# Mutations in an antibody Fv against a fimbrial regulation protein

The target was the plasmid-encoded fimbriae regulation protein of Enterobacterales.

Target sequence: MMLNRKDADYYLGKEIMLARIRRGALIPAKVNEEHFWLLIGISSIHSEKIIQALRDYLVFGVSRKDVCERYEVNNGYFSTSLNRLSRISQAAAQMVVYYS

Starting Fv, numbered sequentially along each chain: VH: EVQLVQSGAEVKKPGSSVKVSCKASGGLFILYAISWVRQAPGQGLEWMGAIMPLIRYINYAQKFQGRVTITADESTSTAYMELSSLRSEDTAVYYCARGALGRYGLAYWGQGTLVTVSS VL: NFMLTQPHSVSESPGKTVTISCTRSSGSIRGFRVQWYQQRPGSAPTTVIYEYNKRPSGVPDRFSGSIDSSSNSASLTISGLKTEDEADYYCQSDGLTLFLVIFGGGTKLTVL

A model of the two together, with the target as the first chain:
């Protein structure tokens, strides 16, 4: 029994997303809150405003525009901070072998 | 599995201080914010402040700024709330509550500590 | 810096439906997630609704939550009322600082 094209596209898209997550990608709205705080805890990100914005974006799925307006965060600073957290997440994903 | 166990009831005189403890078990203590919430007899819930040990962050409610000190001891997994210059209107049940795990708001509450301030 | 206003009390008969409102005085209700807590006499509060309309495990599906952007309010709806639902109910929301918790004044639900 063969999957139709829509079912095959769905499963492929899901596998691509899971592979990205395994490499440490931070998908908006899909980051577990406990995972978020662990990443913040090992980061050098200390600004309350940026932490709030990143949390709402990554954990709760509030849009980038809305979080930057809500917390009065510069869009460039938000981008820089998100990239820093993403790099930390990627490094953390590579560390798994040293704890297993 | 998560439990918050508070210290016992206290009777205090006006002008003194009280320090209530909240021992947490289950999960990684430093990962979660601990809030302190009080409730005077017949009154509603009043947030006093919170501590998040992982990021060394404390937020105090404006009303209590200057009178409340919230601390945490990671080695014993215990949070503390100290309220100074006690008045009779500080008579209340004091709760600790843990921030959301799985996004449930204040999902876990201690049993409460009655503090009675009387002359 | 904002208030959450609830009716002081509501009452209704067993089997009926009650709705408890929670109106935010400033800032959008959609911008700051709303929780609902149930508190019985002598007990600590327990979460019955989180993030506007989600139920924790073990909370009956007769408890539901909603928001109305036009009135800047959240609502807790309890259908099929039972006498065990008699309690105080608090809404709660976040603010602009980390871990800020603001409670509504509370609503006493009487089931007659």
């Amino acid at each position: 029994m063969m999957l139709n094209r829509k079912d095959a596209d769905y499963y492929l898209g899901k596998e691509i997303m899971l592979a990205r997550i395994r490499r440490g990608a931070l998908i908006p709205a899909k980051v577990n809150e406990e995972h978020f705080w662990l990443l913040i805890g090992i980061s050098s990100i200390h600004s309350e405003k940026i932490i709030q914005a990143l949390r709402d974006y990554l954990v709760f799925g509030v849009s980038r525009k809305d979080v930057c307006e809500r917390y009065e965060v510069n869009n460039g600073y938000f981008s820089t901070s998100l990239n820093r957290l993403s790099r930390i997440s990627q490094a953390a994903a590579q560390m798994v072998v040293y704890y297993s | 599995e998560v439990q918050l166990v508070q210290s016992g009831a206290e009777v205090k005189k006006p002008g003194s201080s009280v320090k209530v403890s909240c021992k947490a078990s289950g999960g990684l203590f430093i990962l979660y914010a601990i809030s302190w919430v009080r409730q005077a007899p017949g009154q509603g819930l009043e947030w006093m402040g919170a501590i998040m040990p992982l990021i060394r962050y404390i937020n105090y409610a404006q009303k209590f700024q200057g009178r409340v000190t919230i601390t945490a001891d990671e080695s014993t997994s215990t949070a503390y709330m100290e309220l100074s210059s006690l008045r009779s209107e500080d008579t209340a049940v004091y709760y600790c509550a843990r921030g959301a795990l799985g996004r449930y708001g204040l999902a876990y509450w201690g049993q409460g500590t009655l503090v009675t301030v009387s002359s | 810096n904002f208030m959450l206003t609830q009716p002081h009390s509501v009452s209704e008969s067993p089997g009926k439906t009650v709705t408890i409102s929670c109106t935010r005085s400033s800032g959008s209700i959609r911008g700051f997630r709303v929780q609902w807590y149930q508190q019985r006499p002598g007990s600590a509060p327990t979460t019955v609704i989180y993030e506007y309309n989600k139920r924790p495990s073990g909370v009956p599906d007769r408890f539901s939550g909603s928001i109305d952007s036009s009135s800047n309010s959240a609502s807790l709806t309890i259908s099929g009322l039972k006498t065990e639902d008699e309690a105080d109910y608090y809404c709660q929301s976040d603010g602009l600082t980390l871990f800020l918790v603001i409670f509504g004044g509370g609503t006493k639900l009487t089931v007659l």

All structures and all gains, losses and neutral effects were computed, not measured.

## Heavy-chain I55Q + light-chain G31D

Heavy-chain I55 lay against target W37, and the light-chain G31 backbone hydrogen-bonded to target R70. With both mutations introduced, predicted binding remained about that of the parent (the best design so far). Q55 contacted target I40 instead, while D31 added packing and a salt bridge with R70, to no net benefit.

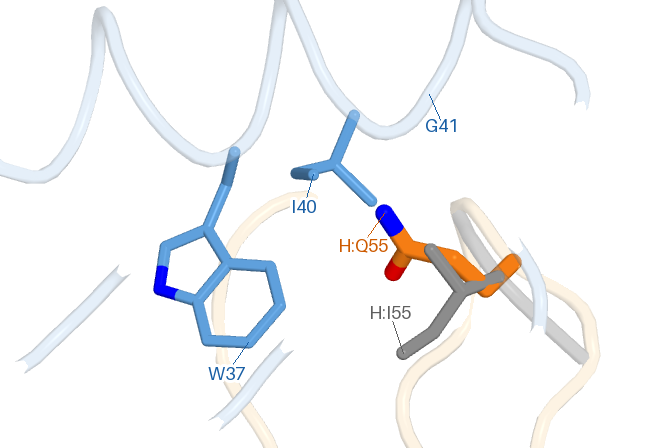
Heavy-chain I55Q with target W37, I40 and G41 (old side chain gray, new orange, target blue). These views use one predicted model apiece and draw its polar contacts as dashes; the text follows the consensus of the predictions, so the two can differ.

## Heavy-chain Y32I + light-chain E51D

Heavy-chain Y32 hydrogen-bonded to target E34, and light-chain E51 rested on target F60. Modelled binding held steady versus the parent. Neither smaller replacement kept a stable contact, suggesting that both interactions were dispensable.

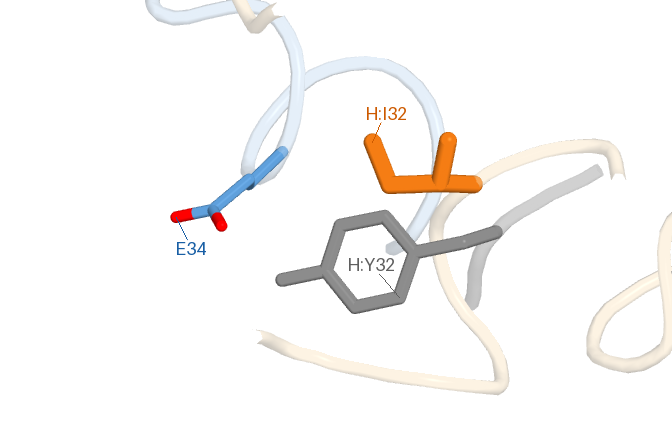
Heavy-chain Y32I with target E34.

## Heavy-chain L31R + light-chain R33L

Heavy-chain L31 contacted target E34, W37 and L38. Light-chain R33 formed a salt bridge with target D56 and touched F60, close to the like-charged R55 and R70. The candidate was predicted to engage the target less strongly than the parent. R31 paired with E34 but left W37, L33 made no lasting contact, and light-chain F32 lost R70. The new charge pair apparently could not offset these losses.

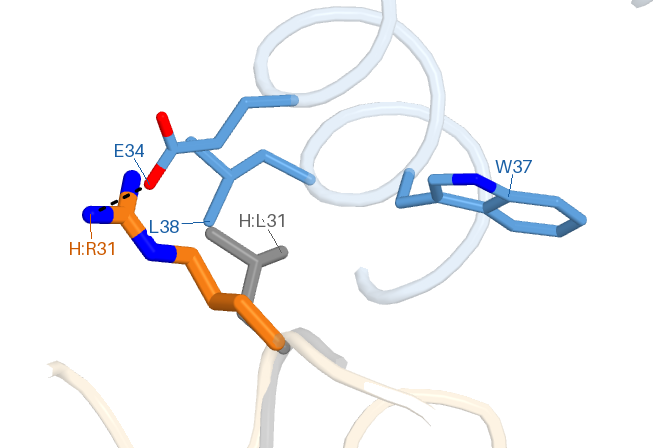
Heavy-chain L31R with target E34, W37 and L38.

## Heavy-chain I55T + light-chain T97R

Heavy-chain I55 contacted target W37, whereas light-chain T97 only grazed target E48 and Q52. Against the parent, this candidate was the weaker predicted binder. T55 merely brushed target I40. R97 formed a salt bridge with E48, but light-chain R33 lost its own with target D56, possibly a poor exchange.

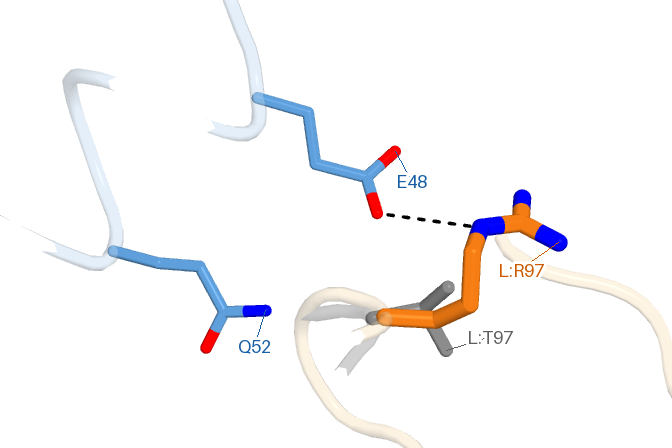
Light-chain T97R with target E48 and Q52.

## Heavy-chain R103M + light-chain L98N

Heavy-chain R103 skimmed target E33, V59 and F60. Light-chain L98, in CDR-L3, nestled among target W37, E48, I51 and Q52, its backbone hydrogen-bonded to E48. Once both were mutated, the predicted interaction weakened sharply. No reliable pose emerged, although a polar amide plausibly suited the partly hydrophobic L98 site poorly.

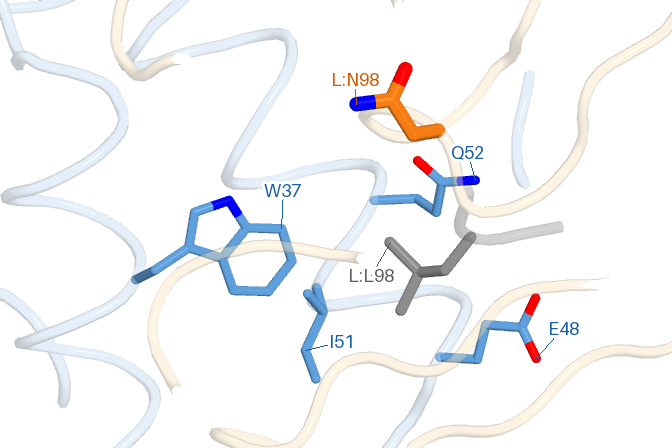
Light-chain L98N, overlaid on the parent's pose, with target W37, E48, I51 and Q52.

## Heavy-chain Y57R + light-chain F99I

Heavy-chain Y57 touched and hydrogen-bonded to target E48, and light-chain F99 lay against target W37. Computed binding deteriorated versus the parent. R57 formed a salt bridge with E48 and a hydrogen bond to the target H46 backbone. However, I99 lost W37 and light-chain F32 lost target R70, so lost aromatic packing may have outweighed the polar gains.

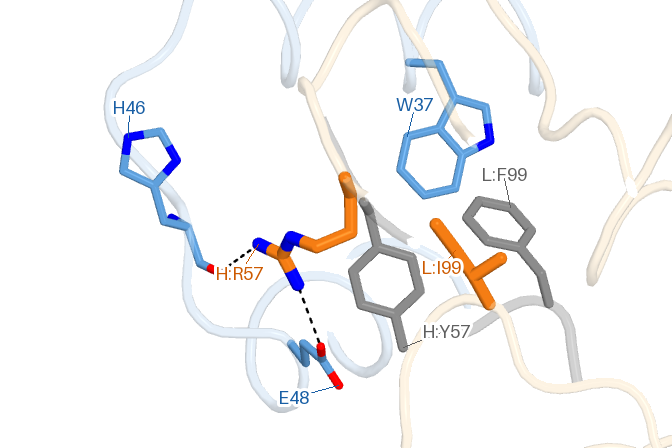
Heavy-chain Y57R + light-chain F99I with target W37, H46 and E48.

## Heavy-chain R103W + light-chain T97Y

Heavy-chain R103 lightly touched target E33, V59 and F60, as light-chain T97 did target E48 and Q52. The candidate was predicted to bind about as strongly as the parent. W103 only grazed target R55 and F60. Y97 leaned on E48 and made a backbone hydrogen bond to Q52, apparently adding little.

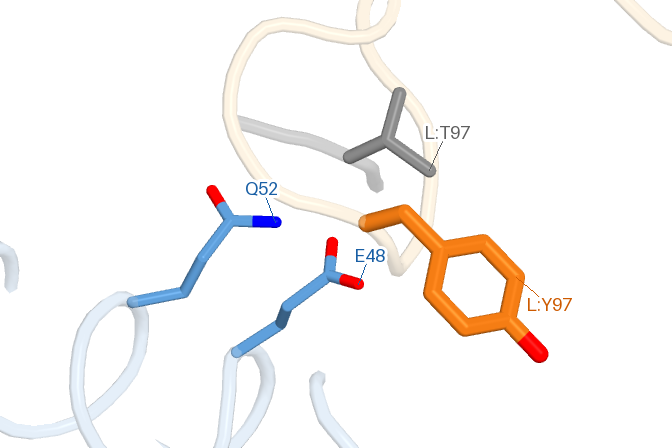
Light-chain T97Y with target E48 and Q52.

## Light-chain L96H + L98V

Light-chain L96 contacted target Y71 and made a backbone hydrogen bond to Q52, while L98 occupied its site beside target W37 and I51. This candidate's predicted binding was far weaker than the parent's. Its pose was uncertain. Shorter, β-branched valine or more polar histidine may have spoiled the fit of CDR-L3.

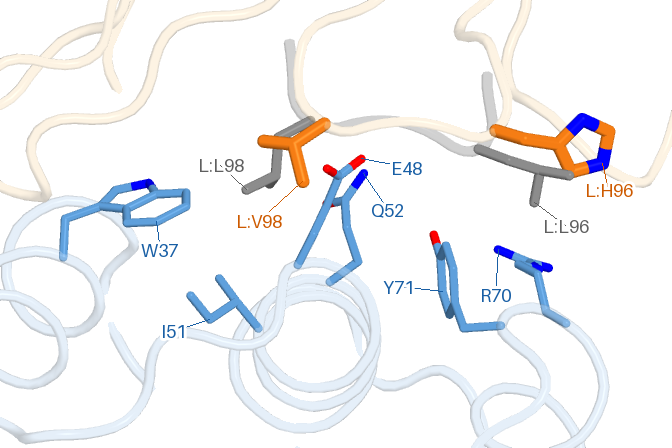
Light-chain L96H + L98V with target W37, E48, I51, Q52, R70 and Y71.

## Light-chain L96I + L100Y

Light-chain L96 engaged target Q52 and Y71, whereas L100 had no stable target contact. With these mutations, the predicted interaction persisted essentially unaltered. I96 kept the Q52 bond and traded Y71 for target K49, and Y100 remained unengaged. Heavy-chain L54 lost target G41 and light-chain L98 its bond to target E48, without evident cost.

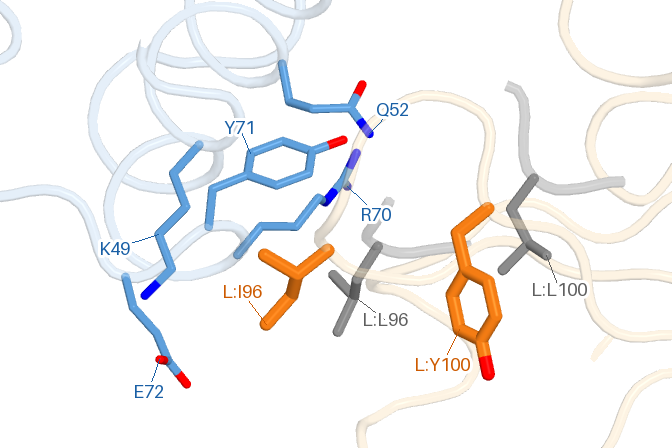
Light-chain L96I + L100Y with target K49, Q52, R70, Y71 and E72.

## Heavy-chain L101S + light-chain G31A

Heavy-chain L101, in CDR-H3, touched target E34, and light-chain G31, in CDR-L1, bonded to target R70 through its backbone. Predicted binding improved, and this candidate became the parent. S101 still contacted E34, while A31 kept the bond and added packing against R70. Serine may have suited the acidic neighbor better, or the alanine methyl may have helped, but neither mutation was tested alone.

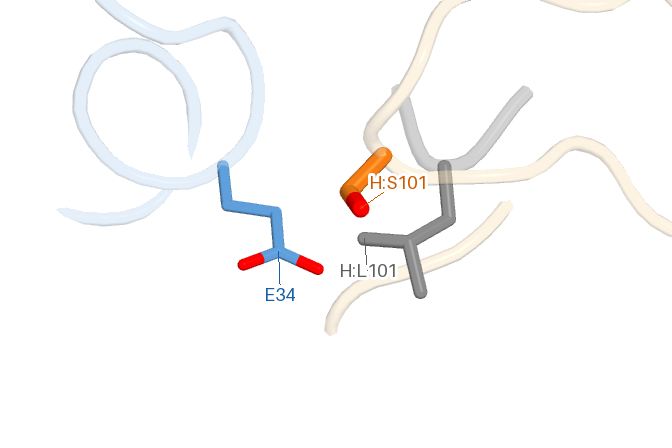
Heavy-chain L101S with target E34.

## Heavy-chain Y32H + light-chain L98E

Heavy-chain Y32 now both touched and hydrogen-bonded to target E34, and light-chain L98 retained its contacts. The candidate was predicted to engage the target far less strongly than the parent. It could not be placed reliably, but a carboxylate beside target E48 and hydrophobic I51 was probably unfavorable.

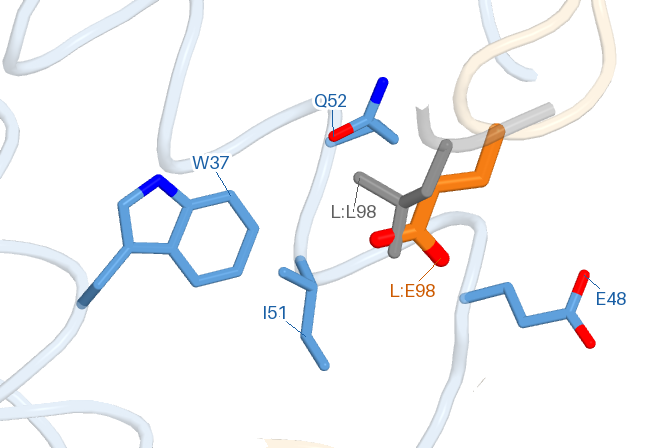
Light-chain L98E with target W37, E48, I51 and Q52.

## Heavy-chain Y32D + light-chain L98P

The same residues were replaced: heavy-chain Y32 at target E34, and light-chain L98 among target W37, E48, I51 and Q52. Candidate and parent were predicted to bind about equally. D32 disengaged, and P98 kept only E48 and Q52. Heavy-chain L31 lost E34 and W37, and light-chain L96 its Q52 bond. New packing may have compensated, as heavy-chain L54 and I55 reached target L38 and I40, and light-chain F32 reached target Y71.

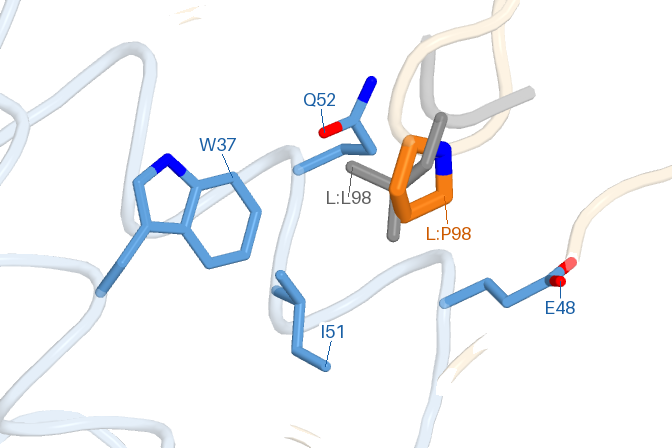
Light-chain L98P with target W37, E48, I51 and Q52.

## Heavy-chain L31F + light-chain L98G

Both leucines touched target W37, with heavy-chain L31 also against target E34 and L38. Once they were replaced, the modelled interaction weakened greatly. F31 kept only E34 and L38, and G98 scarcely reached target E48. Light-chain L96 and T97 lost backbone bonds to target Q52, and light-chain R33 lost target F60. Flexible glycine, unlike rigid proline, may have loosened CDR-L3.

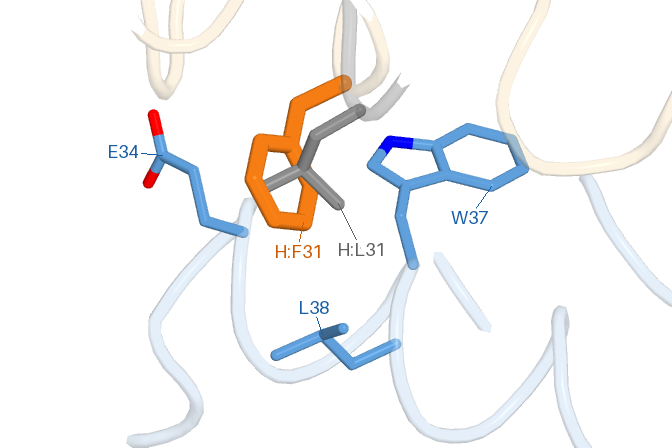
Heavy-chain L31F with target E34, W37 and L38.

## Light-chain R33L + F99L

Light-chain R33 engaged target D56 and F60, and F99 contacted target W37. Predicted binding deteriorated versus the parent. L33 only brushed F60, L99 disengaged, and heavy-chain L31 lost W37. Heavy-chain L54 and I55 gained target L38 and I40, seemingly too little to replace the salt bridge and aromatic packing.

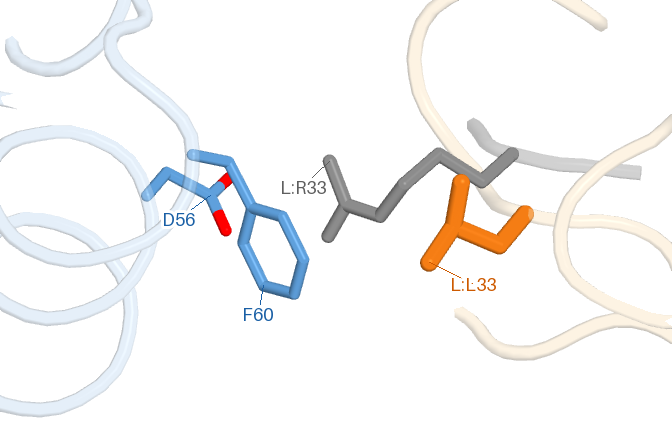
Light-chain R33L with target D56 and F60.

## Heavy-chain M52Y + light-chain L98T

Heavy-chain M52 and light-chain L98 both lay against target W37. The candidate was predicted to bind far less strongly than the parent. No dependable pose was available to explain this. Bulky tyrosine may have crowded W37, or small, polar threonine may have fitted the leucine site poorly.

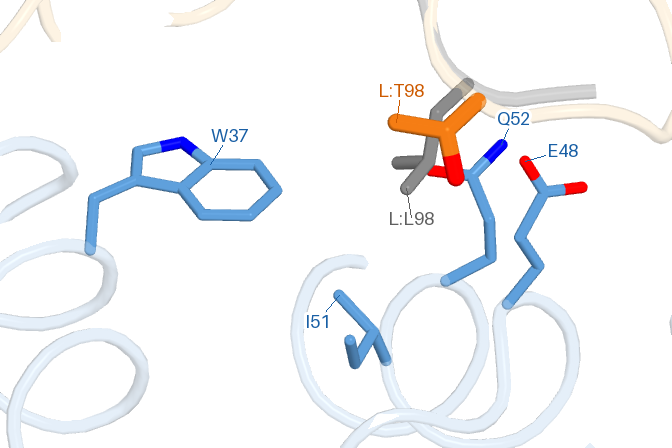
Light-chain L98T with target W37, E48, I51 and Q52.

## Light-chain R33L + F99I

Light-chain R33, at target D56 and F60, and F99, at target W37, were mutated together again. Relative to the parent, predicted binding was weaker. Neither replacement held a contact, although heavy-chain L54 and I55 again reached target L38 and I40. Aliphatic side chains apparently could not substitute for the charge, the ring, or both.

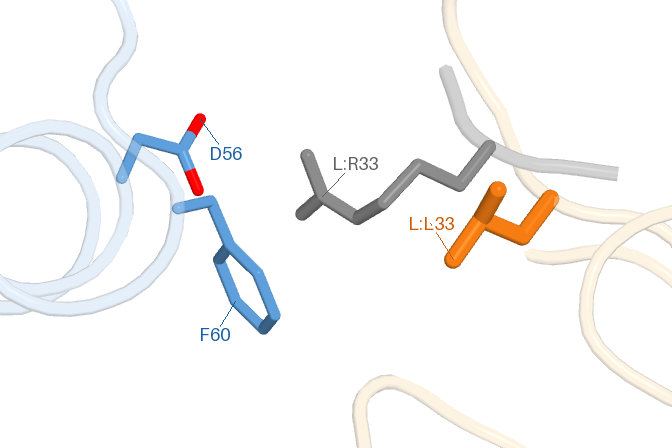
Light-chain R33L with target D56 and F60.

## Heavy-chain Y104G + light-chain D94E

Neither heavy-chain Y104 (CDR-H3) nor light-chain D94 (CDR-L3) contacted the target consistently. With both mutations introduced, the predicted interaction strengthened, and the candidate became the parent. G104 just grazed target F60, E94 remained unengaged, and heavy-chain L31 and light-chain L98 both lost target W37. These contacts did not explain the gain.

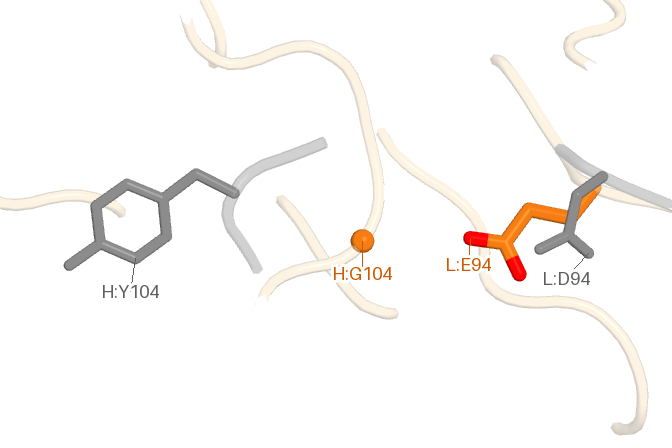
Heavy-chain Y104G + light-chain D94E, with the previous binder overlaid on the new pose and no target residue near enough to draw.

## Heavy-chain L28N + L54N

Heavy-chain L28 skimmed target E34, and L54, in CDR-H2, rested on target W37 and G41. Computed binding improved over the parent, and both mutations were kept. N28 stayed peripheral, N54 hydrogen-bonded to the W37 backbone, and heavy-chain L31 regained W37. The amide's new bond was a plausible cause, although its effect was not isolated.

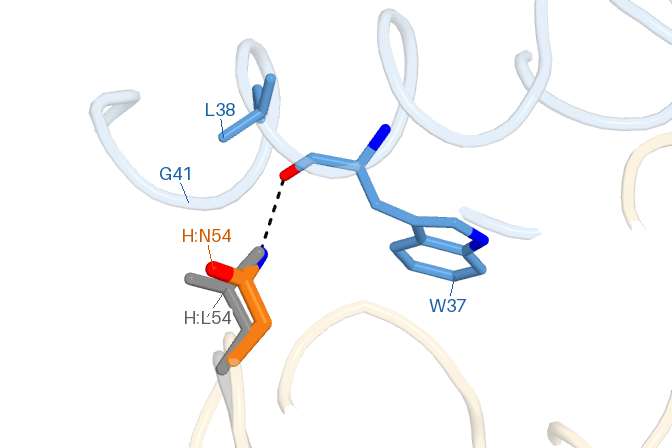
Heavy-chain L54N with target W37, L38 and G41.

## Final design and target preferences

The best design combined heavy-chain L28N + L54N + L101S + Y104G with light-chain G31A + D94E. It was predicted to bind far better than the starting Fv, with a confidently modelled interface.

Final Fv: VH: EVQLVQSGAEVKKPGSSVKVSCKASGGNFILYAISWVRQAPGQGLEWMGAIMPNIRYINYAQKFQGRVTITADESTSTAYMELSSLRSEDTAVYYCARGASGRGGLAYWGQGTLVTVSS VL: NFMLTQPHSVSESPGKTVTISCTRSSGSIRAFRVQWYQQRPGSAPTTVIYEYNKRPSGVPDRFSGSIDSSSNSASLTISGLKTEDEADYYCQSEGLTLFLVIFGGGTKLTVL

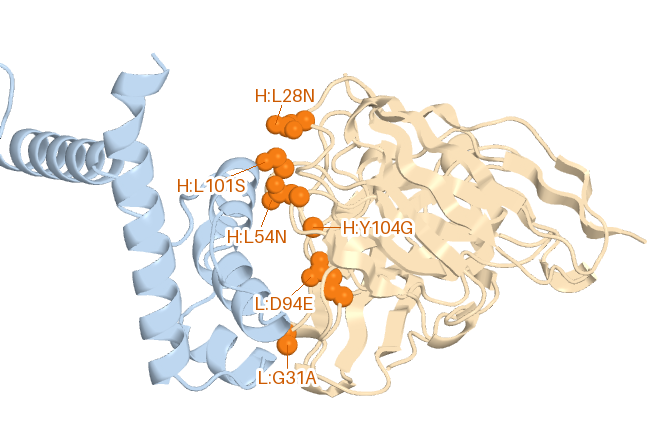
The final complex, with the target pale blue, the binder pale orange and mutated side chains as orange spheres.

The predictions favored leucine at light-chain 98, against target E48, I51 and Q52. Candidates carrying N, V, E, G or T there fared far worse, and only the proline candidate held level, although each had a second mutation. They also favored positively charged light-chain R33 opposite target D56, and nonpolar packing around target W37 from aromatic light-chain F99 and heavy-chain L31 and M52. Every candidate altering one of these lost ground.

Predicted gains accompanied asparagine at heavy-chain 28 and 54, small residues at heavy-chain 101 and 104 and light-chain 31, and glutamate at light-chain 94, always in paired mutations. Heavy-chain 32 and light-chain 51 tolerated some change. The predictions argued against trading established packing for new salt bridges, since no candidate that added one improved on its parent.